# Editing a nanobody against a Paenibacillus HPr domain-containing protein

The target is an HPr domain-containing protein from Paenibacillus.

Target sequence: MQRTTQIGWEISKTANQFKSSCVLKFGTVAVDAKSILSVFVTLADQQQYELYVIGPDAEEAKRAMSDLFARYDLSYVIK

Starting nanobody, numbered sequentially along the chain: QVQLQESGGGLVQAGGSLRLSCAASGRTDGIDVLGWYRQAPGKERELVATISDGGSPIYADSVRGRFTIARDNAKNTVYLQMNSLNPEDTAVYYCNALRVNYARQTAEHYWGQGTQVTVSS

Predicted complex (target, then binder):
């Protein structure tokens, strides 16, 4: 329903398409972007996010996550 | 739908300890995550610790090893044991509850009004 709810589900769904580890970092908190509950705890506030992607399909995963974050105008840096 | 009441804040000297409590009331069935966020003056609110209904905690690196989160599902209460406090821990601490409905793909955050923690040097 709300934009934040849609973003949270899209982050988890997109991250789960890939074998690579997708870590969403915000301040001093790092969470697994594949976990819907973990994603929602990071989305309680609008802040700049760091996305860490490591794995065999990391370039594809980075591209998909970057496209998603850009669609929702989220502030982020890919690492 | 969910009301959260924090308690246990106060003034403490550096190196000291406090225990925060947050009692949930209202429609408390299905609360997936309980947790604590904090906001210092002039700073953005930040996650401190959360704990799922299955007992899996998440901690900010800034508090790991010093703070312990625990949850009593029978009482719908979450606790934050804060040890080795330093002045940088000074903030208003907010309780948060997260409810997720997977079938409807909805999620709601509920917030308490906050409790002040002040750590003097």
């Amino acid at each position: 329903m709300q934009r934040t709810t849609q973003i949270g589900w899209e982050i988890s769904k997109t991250a789960n398409q890939f074998k690579s580890s997708c870590v969403l970092k915000f301040g001093t908190v790092a969470v697994d972007a594949k976990s819907i509950l973990s994603v929602f705890v990071t989305l309680a506030d609008q802040q700049q996010y760091e996305l860490y992607v490591i794995g065999p399909d990391a370039e594809e995963a980075k591209r998909a996550m970057s496209d998603l974050f850009a669609r929702y105008d989220l502030s982020y840096v890919i690492k | 739908q969910v009301q959260l009441q924090e308690s246990g804040g106060g003034l403490v000297q550096a190196g000291g300890s406090l225990r925060l409590s947050c009692a949930a009331s209202g429609r408390t069935d299905g609360i997936d995550v309980l947790g604590w966020y904090r906001q210092a003056p002039g700073k953005e609110r930040e996650l401190v610790a959360t704990i799922s209904d299955g007992g899996s905690p998440i901690y900010a690196d800034s508090v790991r090893g010093r703070f312990t989160i625990a949850r009593d599902n029978a009482k719908n209460t979450v606790y934050l044991q804060m040890n080795s406090l330093n002045p940088e821990d000074t903030a208003v601490y907010y309780c948060n509850a997260l409810r997720v409905n997977y079938a409807r793909q909805t999620a709601e955050h509920y917030w308490g009004q906050g409790t002040q923690v002040t750590v003097s040097s």

All structures and binding outcomes here are computed predictions, and none has been measured in an experiment.

1. What happens when the binder takes Ile58Thr, Leu98Ile, Tyr102Thr and Thr106Val together? The mutant ranks far worse than the starting nanobody, which remains the working design. Before the edits, Ile58 in the CDR2 loop rests on target Val31. In CDR3, Leu98 lies against target Phe40, Tyr102 covers target Trp9 and Ile36, and Thr106 grazes the surface. Lost hydrophobic packing may be the cause, but the mutant cannot be placed reliably and no single edit can be blamed.

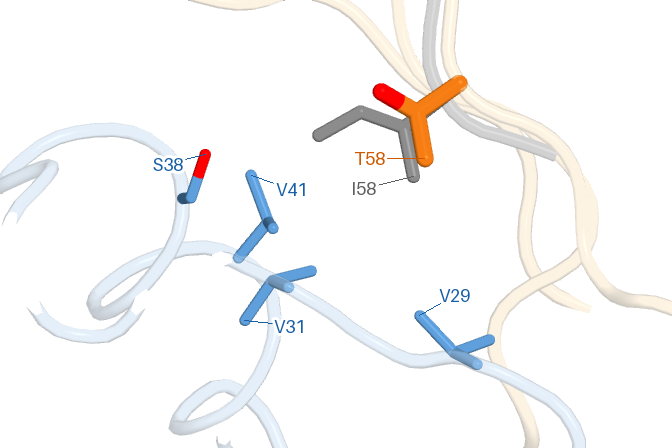
Ile58Thr laid onto the earlier pose, with the old side chain gray, the new one orange, and target Val29, Val31, Ser38 and Val41 blue. Each close-up shows one of several predicted models, with close polar atoms joined by dashes; the text follows the consensus of the predictions, so the two can differ.

2. How does the binder fare with Asp29Ser, Tyr102Phe, Ala107Tyr and His109Gln? This set is predicted to be strongly deleterious and is dropped. Asp29 in CDR1 has no lasting contact. In CDR3, Ala107 sits against target Phe40, while His109 hydrogen-bonds to that residue's backbone and touches target Ala44. The edits add bulk at 107 and remove the ring at 109, possibly disturbing this patch, although the new contacts are uncertain.

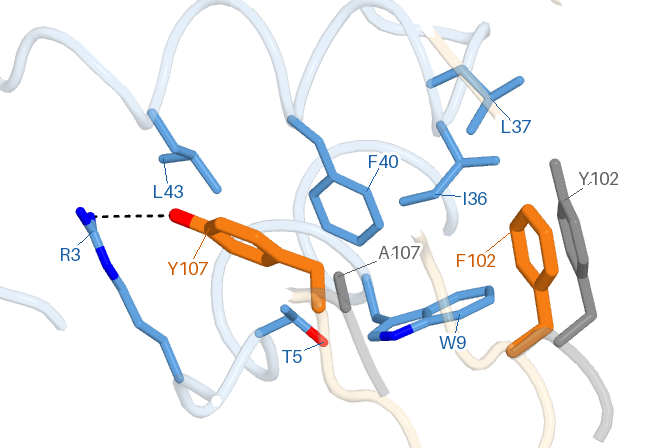
Ala107Tyr and Tyr102Phe near target Thr5, Trp9, Ile36 and Phe40.

3. What do Leu98Pro, Tyr102Ile, Thr106Ser and His109Trp do to the binder? The mutant underperforms badly in silico, so the working design stands. Leu98 and His109 both meet target Phe40, and no dependable pose emerges for their replacements. Proline restricts the backbone and tryptophan needs more room than histidine, so either might unsettle CDR3, but their effects cannot be separated from those of the other edits.

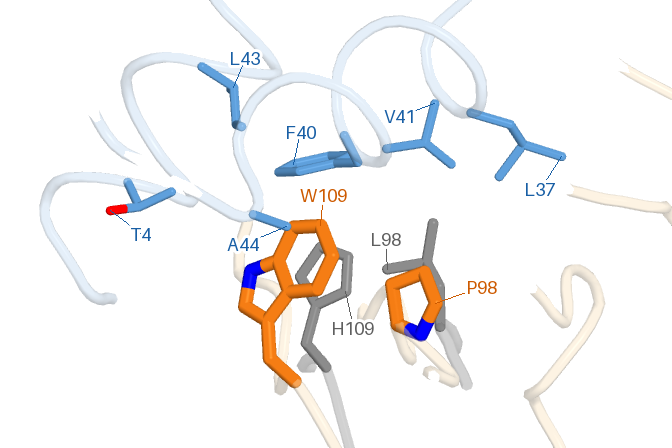
His109Trp and Leu98Pro overlaid on the earlier pose, beside target Leu37, Phe40, Val41 and Ala44.

4. What does Tyr102Thr do alone? It is predicted to be neutral and is not carried forward. The binder's tyrosine reaches target Trp9 and Ile36, whereas the smaller threonine keeps only Trp9. An aromatic ring therefore seems dispensable here, and this edit by itself does not account for the first mutant's result.

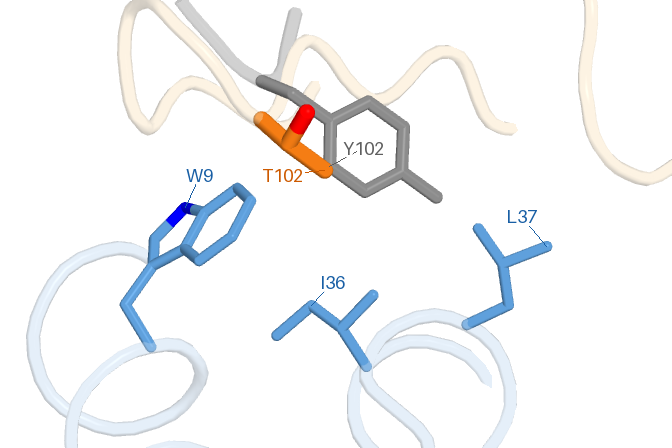
Tyr102Thr with target Trp9, Ile36 and Leu37.

5. And His109Gln on its own? It ranks worse, and the working design keeps histidine. The hydrogen bond to the backbone of target Phe40 and the contact with target Ala44 give way to an uncertain pose. Glutamine can also form hydrogen bonds, so polarity alone appears insufficient. A compact, flat ring may fit this part of the target helix better than a flexible amide.

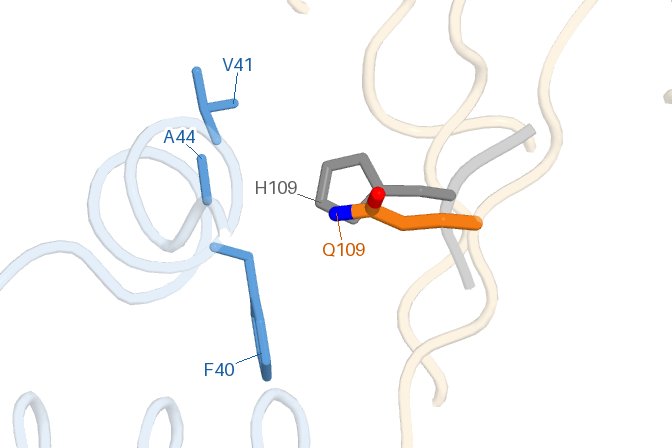
His109Gln beside target Phe40, Val41 and Ala44.

6. What follows from Leu98Ser, Val100Pro, Tyr102Arg and His109Ile in CDR3? The combination is computed to be highly unfavorable and is set aside. The original side chains cover a largely nonpolar target surface of Trp9, Ile36, Leu37, Phe40 and Ala44. A small polar serine, a charged arginine and a rigid proline could all match it poorly, but there is no trustworthy pose to confirm this.

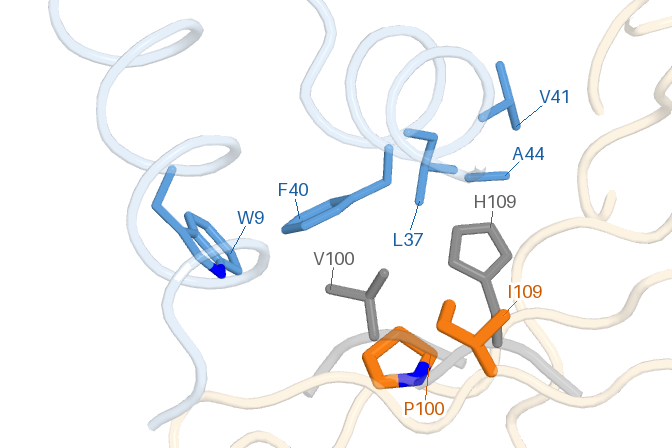
His109Ile and Val100Pro superimposed on the earlier pose, with target Trp9, Leu37, Phe40 and Ala44.

7. How does the binder respond to Arg99Gln? The mutant ranks about the same, and arginine stays. Although position 99 lies between CDR3 residues that touch the target, neither side chain makes a persistent contact there. Its positive charge seems to contribute little to predicted binding.

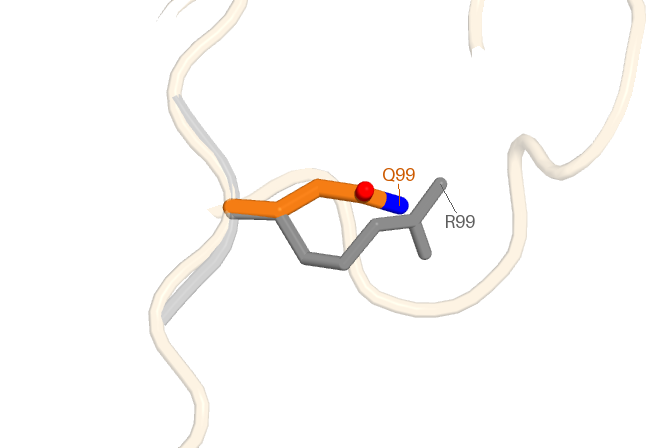
Arg99Gln, with no target residue near enough to draw.

8. Where do Asp32Ser, Tyr102Phe, Thr106Arg and Ala107Pro leave the binder? It ranks far worse, and none of the edits is kept. Asp32 in CDR1 originally leans on target Leu37, and Ala107 on target Phe40. Proline could distort CDR3, and arginine adds bulk and charge at the interface's edge. With the mutant's placement unresolved, these remain possibilities.

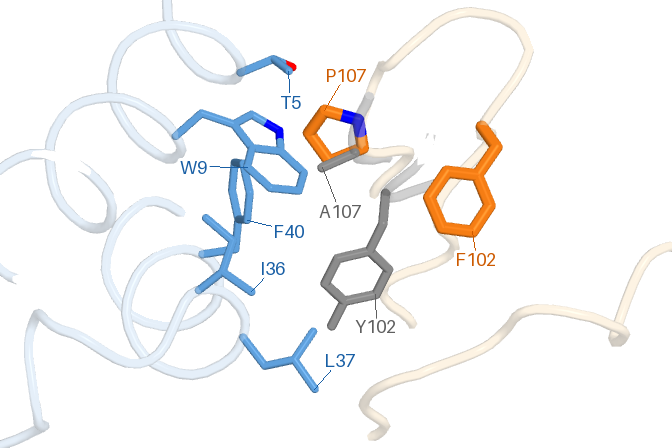
Tyr102Phe and Ala107Pro laid onto the earlier pose, near target Trp9, Ile36 and Phe40.

9. What is the effect of pairing Ile58Phe with Tyr102Trp? The pair is predicted to be severely deleterious, leaving the working design unchanged. Both edits enlarge binder side chains that already touch the target, one at Val31 and the other at Trp9 and Ile36. Crowding at either site is plausible, though no reliable pose shows where the larger rings go.

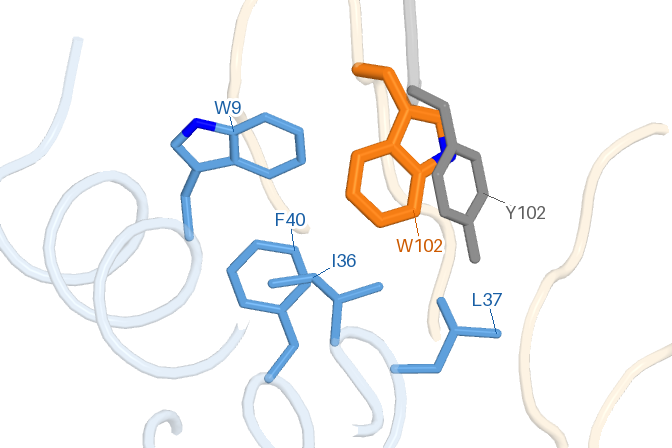
Tyr102Trp with target Trp9, Ile36, Leu37 and Phe40.

10. What comes of Asp32Asn with His109Phe? The mutant ranks better and becomes the working design. Binder Asn32 touches target Leu37 as aspartate does. Phe109 gives up the backbone hydrogen bond and lies against target Phe40, Leu43 and Ala44, a nonpolar patch that plausibly suits a phenyl ring. Elsewhere, packing is lost between binder Arg45 and target Asp45, and between binder Leu47 and target Val41. The gain could come from the new ring, the removed charge or both.

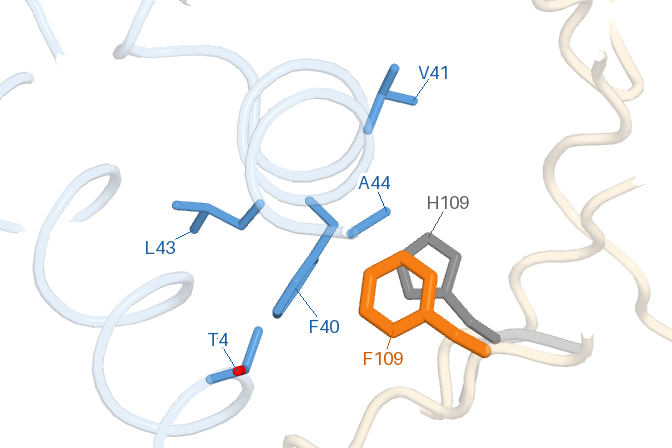
His109Phe beside target Phe40, Val41, Leu43 and Ala44.

11. How do Gly30Ser, Pro57Leu, Leu98Met and Gln105Met play out? This mutant far outperforms the working design in silico and replaces it. Binder positions 30 and 57 make no stable contact before or after. Met98 extends leucine's contact with target Phe40 to Leu37 and Val41, and Met105 settles on target Trp9, which glutamine only skims in the preceding design. Flexible, nonpolar methionine may mold well to these surfaces, though the edits are not separated here. Binder Ile58 also gains target Val41 and binder Ala107 gains target Thr5, while binder Asn32 loses target Leu37.

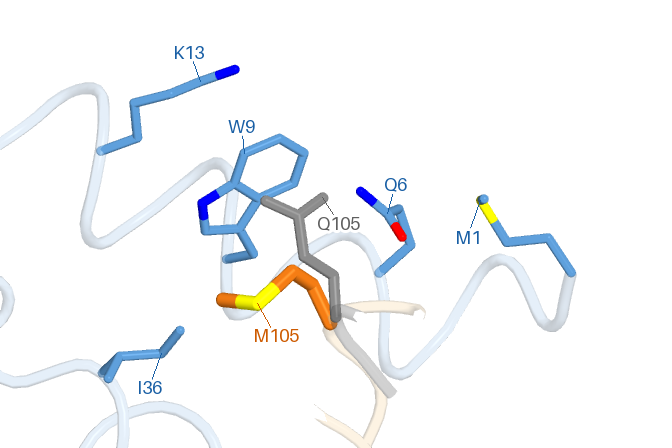
Gln105Met near target Gln6, Trp9, Lys13 and Ile36.

12. What if Tyr102Pro and Ala107Met are added? They are computed to be very unfavorable and are discarded. Binder Tyr102 now only brushes target Leu37, while Ala107 fits against target Thr5 and Phe40. Methionine may be too long for that space, or proline may reshape the loop. The predicted complex is too uncertain to tell.

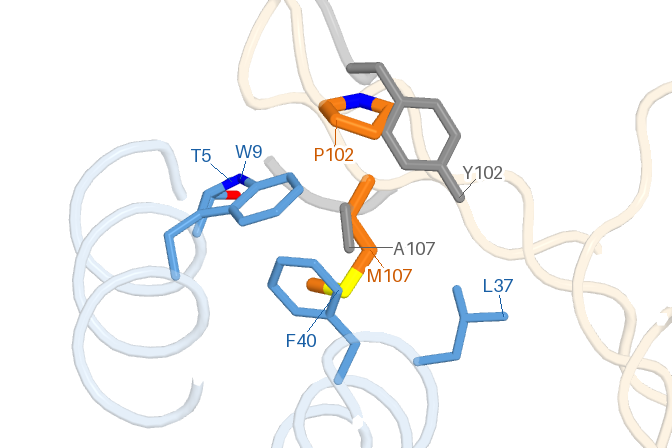
Ala107Met and Tyr102Pro with target Thr5, Trp9, Leu37 and Phe40.

13. How does a mutant with Thr106His and Phe109Met compare? It underperforms by a wide margin in silico and is not adopted. In the working design, Thr106 lightly touches target Gln2, Thr5, Gln6 and Phe40, and Phe109 rests on target Leu43 and Ala44. Neither replacement can be located with confidence. Losing the ring at 109 may matter, as may the extra bulk at 106.

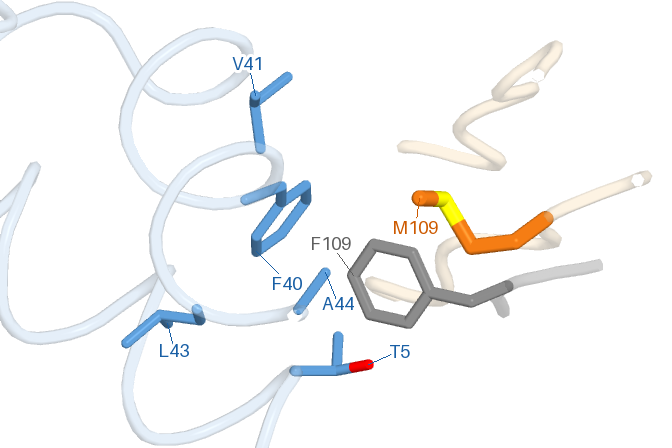
Phe109Met near target Phe40, Leu43 and Ala44.

14. What about Asp53Glu with Phe109Tyr? The pair ranks worse, so the working design holds. In CDR2, position 53 loses a faint contact with target Leu37. Binder Tyr109 keeps target Leu43 and Ala44, adds Thr5 and Phe40, and hydrogen-bonds to the Phe40 backbone. These richer contacts do not explain the decline, and either edit could be responsible.

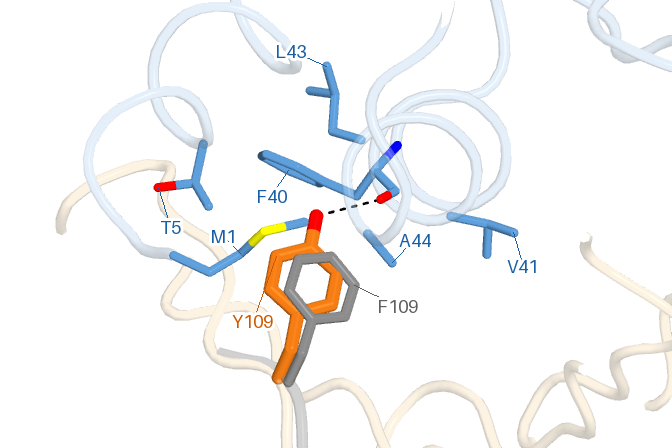
Phe109Tyr with target Thr5, Phe40, Leu43 and Ala44.

15. What does Tyr59Gln do in the binder's CDR2? It is predicted to be beneficial and joins the working design. An aromatic side chain becomes a smaller, polar one, yet both make only glancing contact with target Thr28. The gain belongs to this edit, but the contacts offer no reason for it.

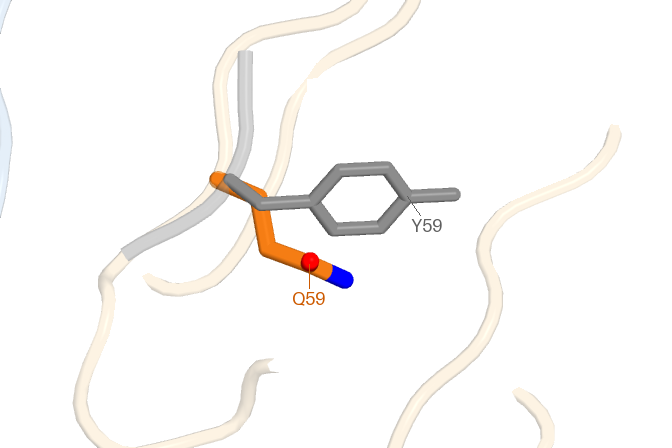
Tyr59Gln, with no target residue close enough to be shown.

16. How do Ile58Phe and Thr106Ser fare together? They are computed to be strongly unfavorable, and neither is retained. By now binder Ile58 nestles against target Val31, Ser38 and Val41, and Thr106 meets target Gln2 and Gln6. Phenylalanine may overfill the first site, while serine removes a methyl group at the second. Both mutants carrying Phe58 lack a credible pose, which casts suspicion on it without isolating it.

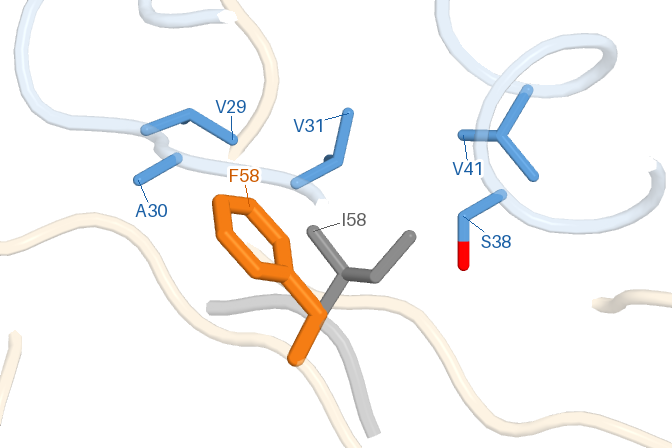
Ile58Phe overlaid on the earlier pose, beside target Val31, Ser38 and Val41.

17. What happens with Met105Gln, which restores the starting residue? The mutant ranks far worse, and methionine stays. Binder Met105 spans target Trp9 and Ile36, whereas glutamine keeps only Trp9. Binder Thr106 and Ala107 also lose their packing against target Gln6 and Thr5, respectively, although binder Tyr37 gains a hydrogen bond to the backbone of target Val41. This lone edit shows that Met105 matters to the prediction, probably because its nonpolar side chain steadies this stretch of CDR3 on the target.

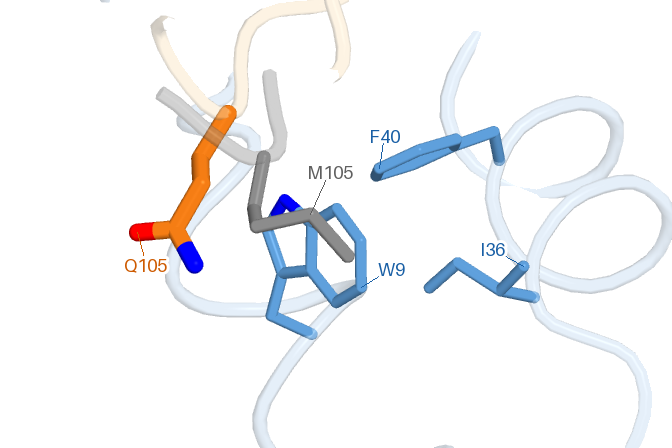
Met105Gln with target Trp9, Ile36 and Phe40.

The best design overall is mutant 15, which carries Gly30Ser, Asp32Asn, Pro57Leu, Tyr59Gln, Leu98Met, Gln105Met and His109Phe. It ranks far better than the starting nanobody, and its interface is predicted with confidence.

Final sequence: QVQLQESGGGLVQAGGSLRLSCAASGRTDSINVLGWYRQAPGKERELVATISDGGSLIQADSVRGRFTIARDNAKNTVYLQMNSLNPEDTAVYYCNAMRVNYARMTAEFYWGQGTQVTVSS

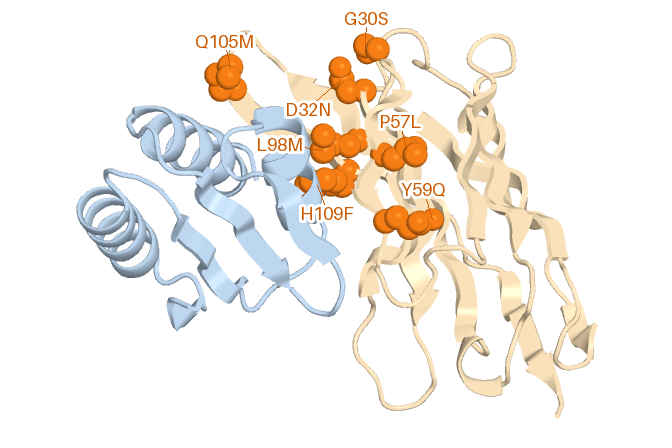
The whole final complex, with the target pale blue, the binder pale orange and the side chains that differ from the start as orange spheres.

What does this target want from a binder? The predictions favor nonpolar CDR3 side chains against its helices. The clearest case is methionine at 105, over target Trp9 and Ile36. Methionine at 98, across target Leu37, Phe40 and Val41, and phenylalanine at 109, against target Phe40, Leu43 and Ala44, also belong to the favored design, though each arrives with other edits. Smaller residues complete the loop's fit: Val100 and Ala107 on target Phe40, and Thr106 on target Gln2 and Gln6.

In CDR2, the predictions favor keeping isoleucine at 58, against target Val31, Ser38 and Val41, and placing glutamine at 59. Other modelled contacts come from binder positions that are never varied. Val33, Tyr37, Leu47 and Trp111 add packing, Arg45 forms a salt bridge with target Asp45, and Asp61 and Ser62 hydrogen-bond to target Thr28.

The predictions tolerate Arg99Gln and Tyr102Thr in the starting design but disfavor glutamine at 105 or 109. On the weaker evidence of combined edits, they also argue against prolines in CDR3 and bulkier side chains at 58 or 107.